Side-chain swaps in a minibinder against a RecA-dependent nuclease family protein

The target was a RecA-dependent nuclease family protein, or possibly one domain of it. Its site centred on a long, histidine-rich loop and the helices on either side, with a short strand and several arginines nearby.

Target sequence: MATKHRTKSDNEWLAAITELGCIACLVQGTPGTPSEAHHLREGRGRGRRSEHKESIPLCPAHHRGTHHPDIASIHMAKRAFIEQFGTEEELYERTKQELGWE

The starting design was a helical minibinder of 78 residues: QFYYKMTEEDFERVYERYKDNPDFRWMMENFVRNGGTLDDLDDQELMEDFLWGIFILLNGSDDIDEDLFEEFLREIFQ

Computed backbone of the complex, before any changes:
Amino acid sequence: MATKHRTKSDNEWLAAITELGCIACLVQGTPGTPSEAHHLREGRGRGRRSEHKESIPLCPAHHRGTHHPDIASIHMAKRAFIEQFGTEEELYERTKQELGWE
Amino acid sequence: QFYYKMTEEDFERVYERYKDNPDFRWMMENFVRNGGTLDDLDDQELMEDFLWGIFILLNGSDDIDEDLFEEFLREIFQ
Repeated sequence: MATKHRTKSDNEWLAAITELGCIACLVQGTPGTPSEAHHLREGRGRGRRSEHKESIPLCPAHHRGTHHPDIASIHMAKRAFIEQFGTEEELYERTKQELGWE
Repeated sequence: QFYYKMTEEDFERVYERYKDNPDFRWMMENFVRNGGTLDDLDDQELMEDFLWGIFILLNGSDDIDEDLFEEFLREIFQ
């Protein structure tokens, strides 16, 4: 189910991950790459929607596979993405660690 | 159990429909350059993630109603 509205804490999470930058780039040692929110999908099945706080920051290349086609994106190259950067859950936990959100 | 199988004909239809979008072309190169094949799309989760990526491109955001994704899937495989 899609979230019905953004709470203040949802806005704080979304702003924080925007400021943090792409978590996949960070895993590779490059902090601060401008990113977009990727809402988690793994294990959720069709018709299920992640909350806003269930998202991670990915640059367009790592998220959608645009601009830099050799870089494995989570949507176009899921297996290669996981091999290089980890699962969605692992990156979500890393994102929380980087932000200090437990 | 798999619900859909994406055939070469299905893939070609998707490609011909969206090939004029430059971001779509990058995404297809991303798929191929990182080892993507039609055999990968026999896995239901990988196939759905692949099509989700195309769907969010067309809608400009992944913050979108999943019911619309279900309609998109039916259109692709119809």

All structures and effects on binding came from a structure prediction model, so they are plausible estimates and not measurements. In the starting complex, binder helix 2 lay along target residues G65 to A77, while helices 3 to 5 mostly faced basic side chains. Each variant was made from the best design so far, called the parent, and all swaps refer to the binder.

The first variant was Y4W+N30W+E48Q. Binder Y4 had grazed target R46, and E48 had formed a salt bridge with it. N30, in helix 2, had rested against target G65, P69 and M76 and hydrogen-bonded to the S73 side chain and the backbone of P69, I71 and S73. Predicted binding was far weaker, and the binder could not be placed reliably. Tryptophan probably could not reproduce the asparagine's hydrogen bonds, although the other swaps may have contributed.

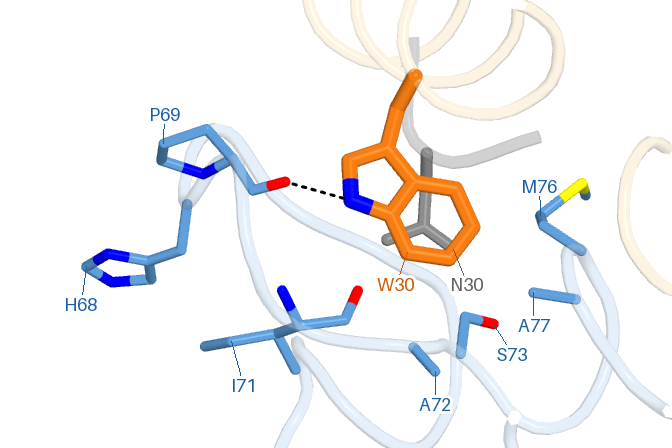
N30W is shown near target P69, I71, S73 and M76, with the old side chain gray, the new one orange and target residues blue. Throughout, dashed lines are the polar contacts of just the one model drawn; some don't hold up in repeat predictions, and the text doesn't count them.

In E29D+L57V+I64V, the replaced glutamate of helix 2 had contacted target P69, the leucine of helix 4 had brushed target R64, and the loop isoleucine had made a backbone hydrogen bond to target R49. The predicted effect was neutral, and the parent was kept. D29 still met the proline and V57 settled against target R64, while V64 had no lasting contact. Small gains and losses may have cancelled.

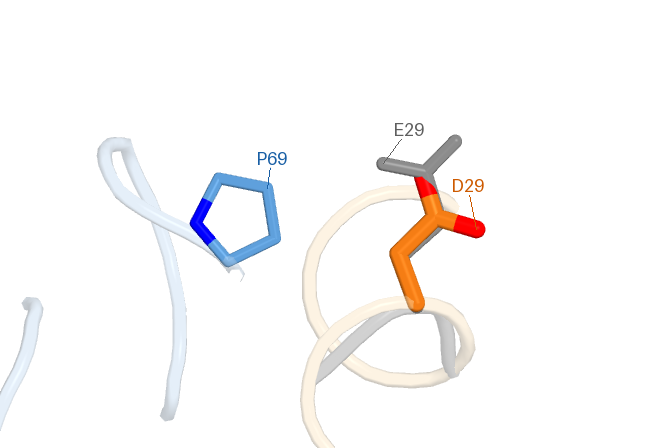
E29D is shown beside target P69.

N30Y changed only the asparagine that hydrogen-bonded to the target loop. The modelled interface deteriorated sharply, leaving no dependable binding pose. A small amide can both donate and accept hydrogen bonds close to a backbone, and the tyrosine and tryptophan variants together suggested that a bulky ring could not fill this role.

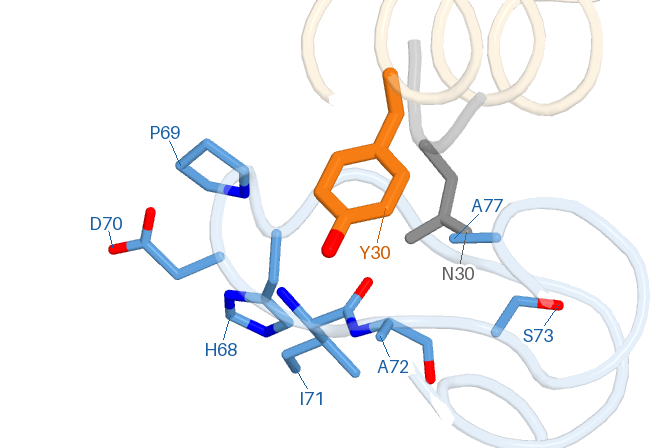
N30Y is shown with target P69, I71, A72 and S73.

E66D shortened a helix 5 side chain that had lain against target G47, R48 and R49. Predicted binding was about the same, and the swap was not retained. D66 stayed against target G47 and hydrogen-bonded to the backbone of G47 and R48, apparently an even exchange.

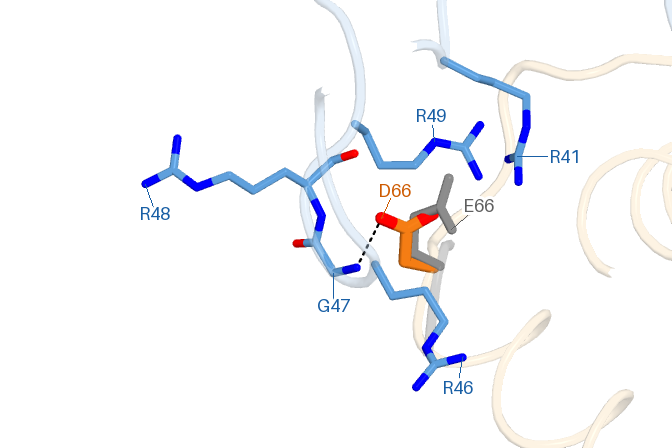
E66D is shown with target G47, R48 and R49.

E29Q removed the charge from the glutamate beside target P69. The modelled interaction was essentially unchanged, so the parent stood. Q29 preserved the proline contact, which therefore seemed not to depend on charge.

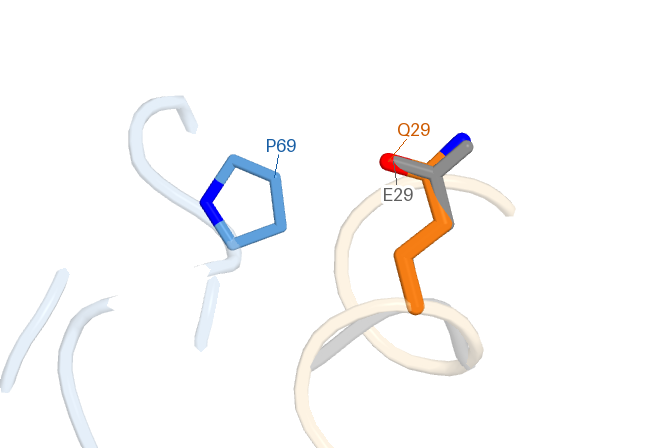
E29Q is shown next to target P69.

M27Q+F31I+D49L altered two helices. In helix 2, M27 had touched target T66 and M76, and F31 had also met M76; in helix 4, D49 had formed salt bridges with target R41 and K78. The predicted effect was strongly negative, and no reliable complex emerged. Poorer nonpolar cover for the target methionine and the loss of charge pairing were both plausible causes, but could not be separated.

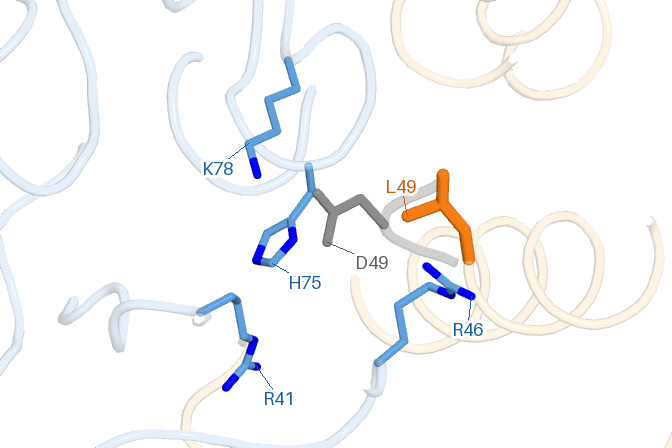
D49L is shown among target R41, R46, H75 and K78.

E29K reversed the charge of the residue lying against target P69. Predicted binding hardly moved, and the parent remained. K29 only skimmed the proline, suggesting that this contact contributed little.

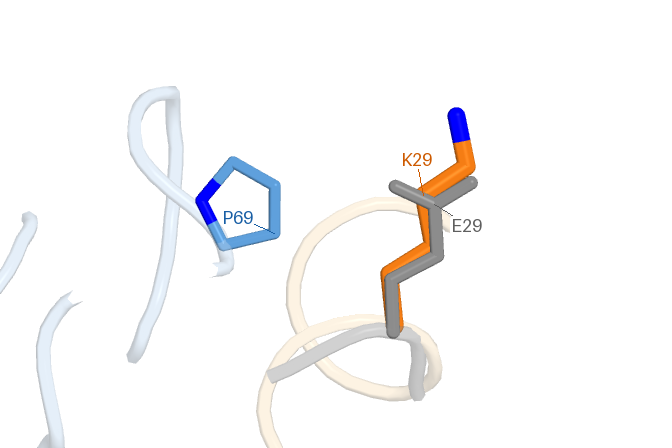
E29K is shown with target P69.

M27L+E29Y+D65N replaced the methionine against target T66 and M76, the glutamate against target P69 and a loop aspartate in faint contact with target R49. The modelled interaction got weaker. L27 reached M76 but no longer T66, Y29 grazed P69, and N65 had no steady partner. Binder W26 and N30 gained hydrogen bonds, but D23, L46 and I56 lost contact with target T66, R79 and R64, respectively. Since position 29 had tolerated other swaps, the shorter reach of leucine was a reasonable but unproven explanation.

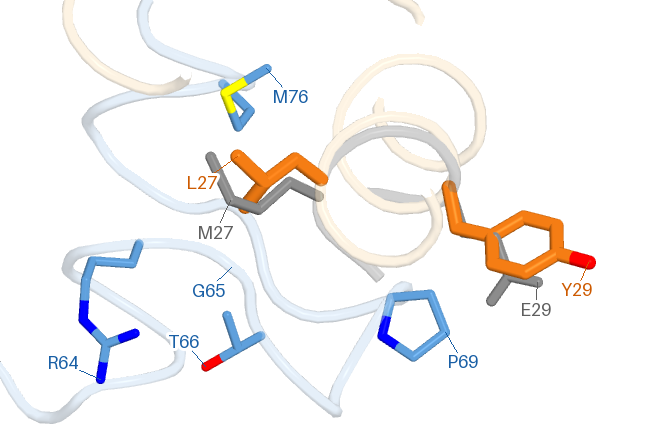
M27L and E29Y are shown with target T66, P69 and M76.

F31L exchanged the helix 2 ring that lay against target M76 for a smaller aliphatic group. The swap was predicted to diminish binding greatly. L31 scarcely reached the methionine. Aromatic rings pair well with methionine's polarizable sulfur, and hydrophobic character alone seemed insufficient here.

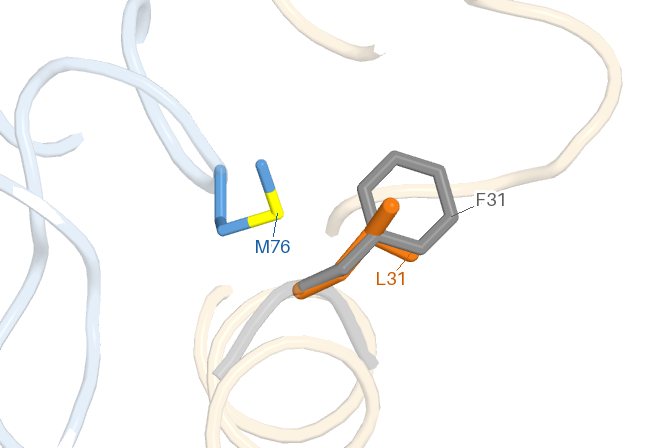
F31L is shown beside target M76.

I56D put an acid in place of a helix 4 isoleucine that had leaned on target R64. The predicted effect was negligible, and the starting design remained the parent. D56 made only glancing contact with target R64 and H75, without a salt bridge. Binder D62 lost its hydrogen bonds to target H39, while D63 gained contact with target K4, perhaps in compensation.

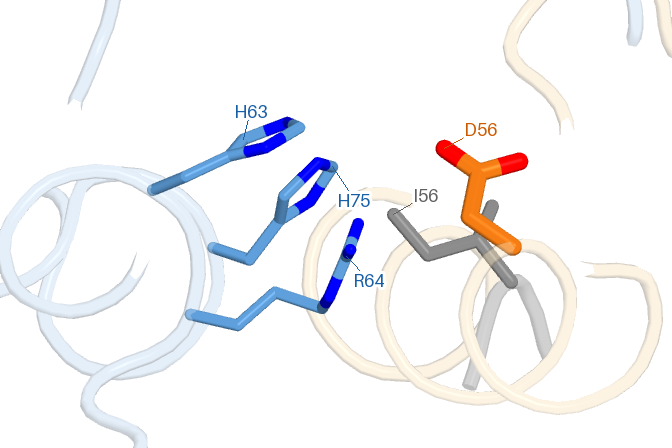
I56D is shown with target H63, R64 and H75.

W52L reduced the size of a helix 4 residue that had rested on target R41. The modelled interface improved, and this variant became the parent. L52 contacted target R41, G47 and H75. The backbone of binder D49 now hydrogen-bonded to H75, binder I56 shifted from target R64 to that same histidine, and binder E48 bonded to the backbone of target R46, although D49 lost its salt bridge to target R41. Removing the bulky indole probably let helix 4 settle closer to the histidine.

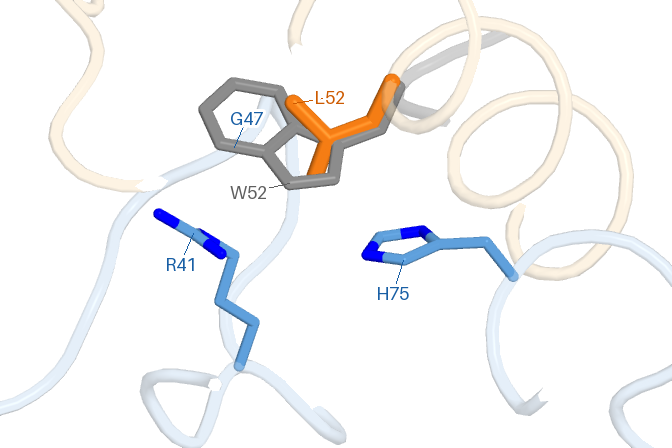
W52L is shown with target R41, G47 and H75.

N34F+D49S+E75D was made on this parent. N34, in helix 2, had touched target A72 and A77 and hydrogen-bonded to the P69 backbone. D49 had paired with target K78 and bonded through its backbone to H75, whereas E75 in helix 5 had no steady contact. Predicted binding was stronger, and all three swaps were carried forward. F34 spread over target D70, I71, A72, A77 and A80. S49 kept the H75 bond and exchanged the salt bridge for a hydrogen bond to the backbone of target I74. D75 remained unengaged, and binder R33 lost its salt bridge to target D70. The ring's cover of an alanine-rich patch and the serine's close fit could each have helped, but neither was isolated.

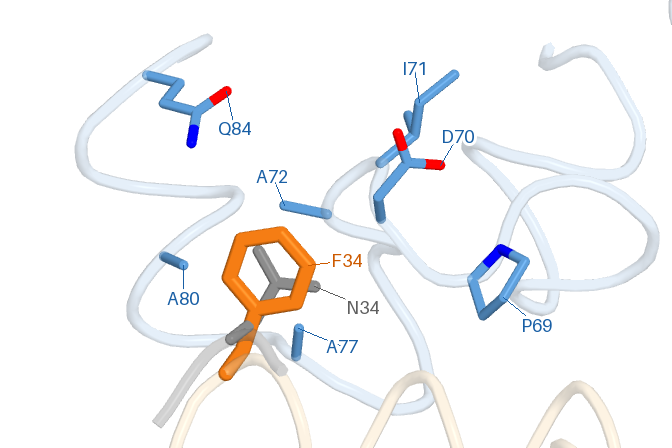
N34F is shown with target D70, I71, A72, A77 and A80.

S49V replaced the serine that bonded to target I74 and H75. The modelled interaction got much weaker, and the binder's placement became uncertain. Valine has no hydroxyl and branches close to the main chain, so it may have crowded the loop while leaving a backbone group unpaired. A need for polarity here would also fit the earlier variant containing D49L.

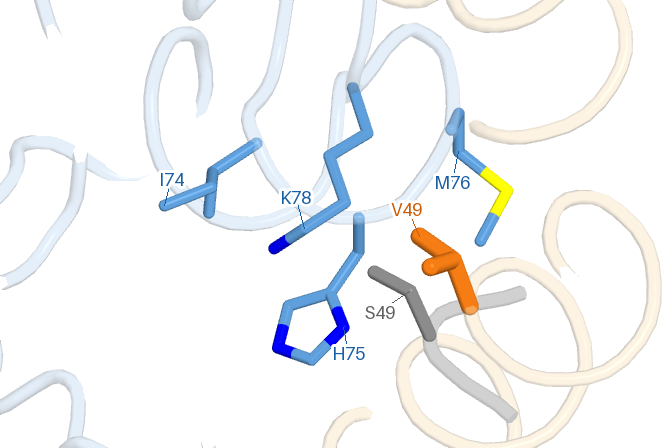
S49V is overlaid on the parent's pose, with target I74, H75, M76 and K78.

In R33H+D40E+E48K, the original arginine of helix 2 had contacted target P69 and D70, and the aspartate of helix 3 had formed a salt bridge with target R79. Binder E48 had no stable contact in this parent. The predicted effect was negative. H33 retained only the proline contact, E40 scarcely met R79, and K48 found no partner. The lost salt bridge may have mattered, as may an added positive charge near a basic surface, but the cause was not isolated.

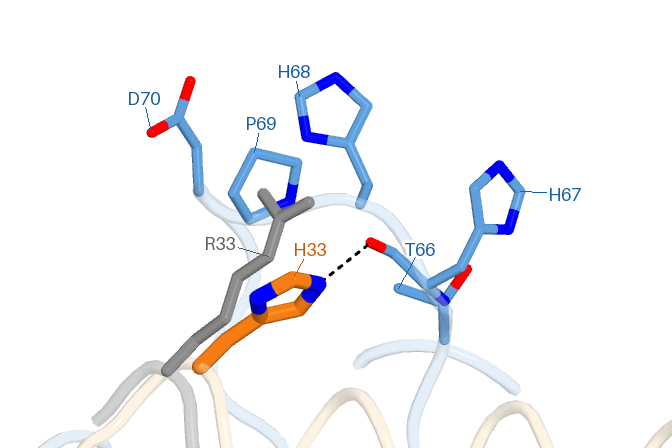
R33H is shown near target H68, P69 and D70.

W26E+R33K+F34N changed three helix 2 residues. W26 had covered target T66, H67 and P69, R33 had met target P69 and D70, and F34 had occupied the alanine-rich patch. Predicted binding stayed about level, and the parent was retained. E26 hydrogen-bonded to the backbone of target H67, K33 formed a salt bridge with target D70, and N34 recovered its original contacts. These polar interactions may have offset the lost aromatic packing; in this combination, neither ring appeared essential.

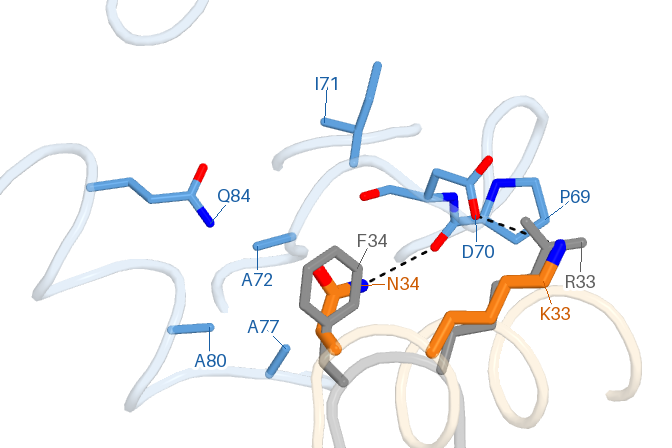
F34N and R33K are shown with target P69, D70, A72 and A77.

D62A truncated a binder loop residue that had touched target A37, H38 and H63, hydrogen-bonded to H39, R41 and H63, and formed a salt bridge with R41. The modelled interaction was about as strong as before, and the swap was not adopted. A62 only brushed target A37 and H39. Binder E48 and E66 formed salt bridges with target R41 instead, which might explain why so well connected a residue could be spared.

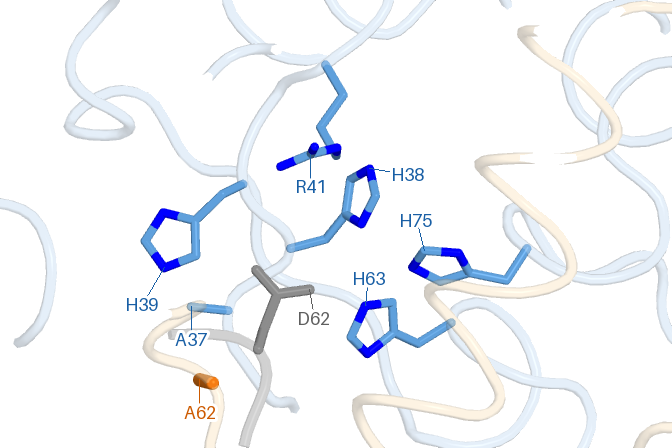
D62A is shown with target A37, H38, H39, R41 and H63.

D23G+F34I+E66T replaced a helix 2 aspartate against target T66, the ring on the alanine-rich patch and a helix 5 glutamate that by then lacked a steady contact. The combination was predicted to diminish binding severely, and it gave no trustworthy pose from which to read a cause. Glycine and the beta-branched isoleucine and threonine may have destabilized their helices, or isoleucine may have fitted the patch poorly.

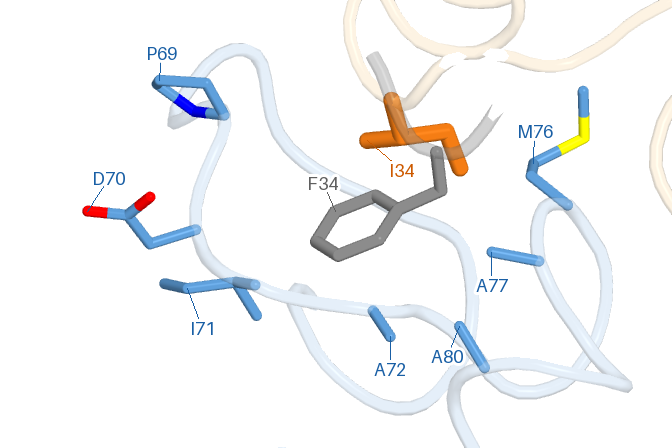
F34I is shown with target I71, A72, A77 and A80.

F31L was tried again on the current parent, where the phenylalanine still lay against target M76. The modelled interface deteriorated, though less than with the same swap earlier. This time L31 maintained the methionine contact, and binder E45 gained a salt bridge with target K78. The contacts alone did not explain the decline, but leucine may have covered the methionine less fully.

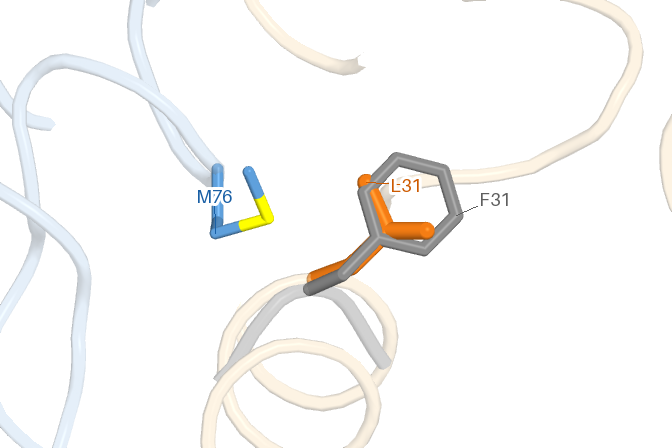
F31L is shown with target M76.

The best design overall was N34F+D49S+W52L+E75D, with stronger predicted binding than the starting design and a confidently modelled interface.

Final sequence: QFYYKMTEEDFERVYERYKDNPDFRWMMENFVRFGGTLDDLDDQELMESFLLGIFILLNGSDDIDEDLFEEFLRDIFQ

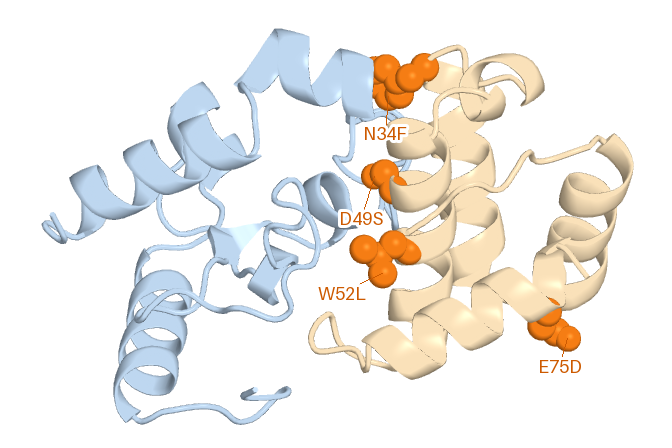
The whole final complex is shown with the target pale blue, the binder pale orange and the side chains that differ from the start as orange spheres.

Taken together, the predictions favored a binder that held the target's G65 to A77 loop with helices 2 and 4. On helix 2, they favored the small amide of N30 for bonding to the loop backbone and the aromatic ring of F31 against target M76, probably supported by the flexible M27. On helix 4, they favored leucine over tryptophan at position 52, beside target H75, and a small polar residue such as serine at position 49. Phenylalanine at binder position 34 suited the alanine-rich patch, although asparagine served comparably alongside other swaps. The salt bridge from binder D40 to target R79 seemed worth keeping, on less direct evidence.

Binder position 29 accepted either charge, and single swaps at 56, 62 and 66 made little predicted difference in the parents tested. The changes the predictions most clearly disfavored were a bulky ring at 30, an aliphatic replacement for the ring at 31 and a branched nonpolar side chain at 49.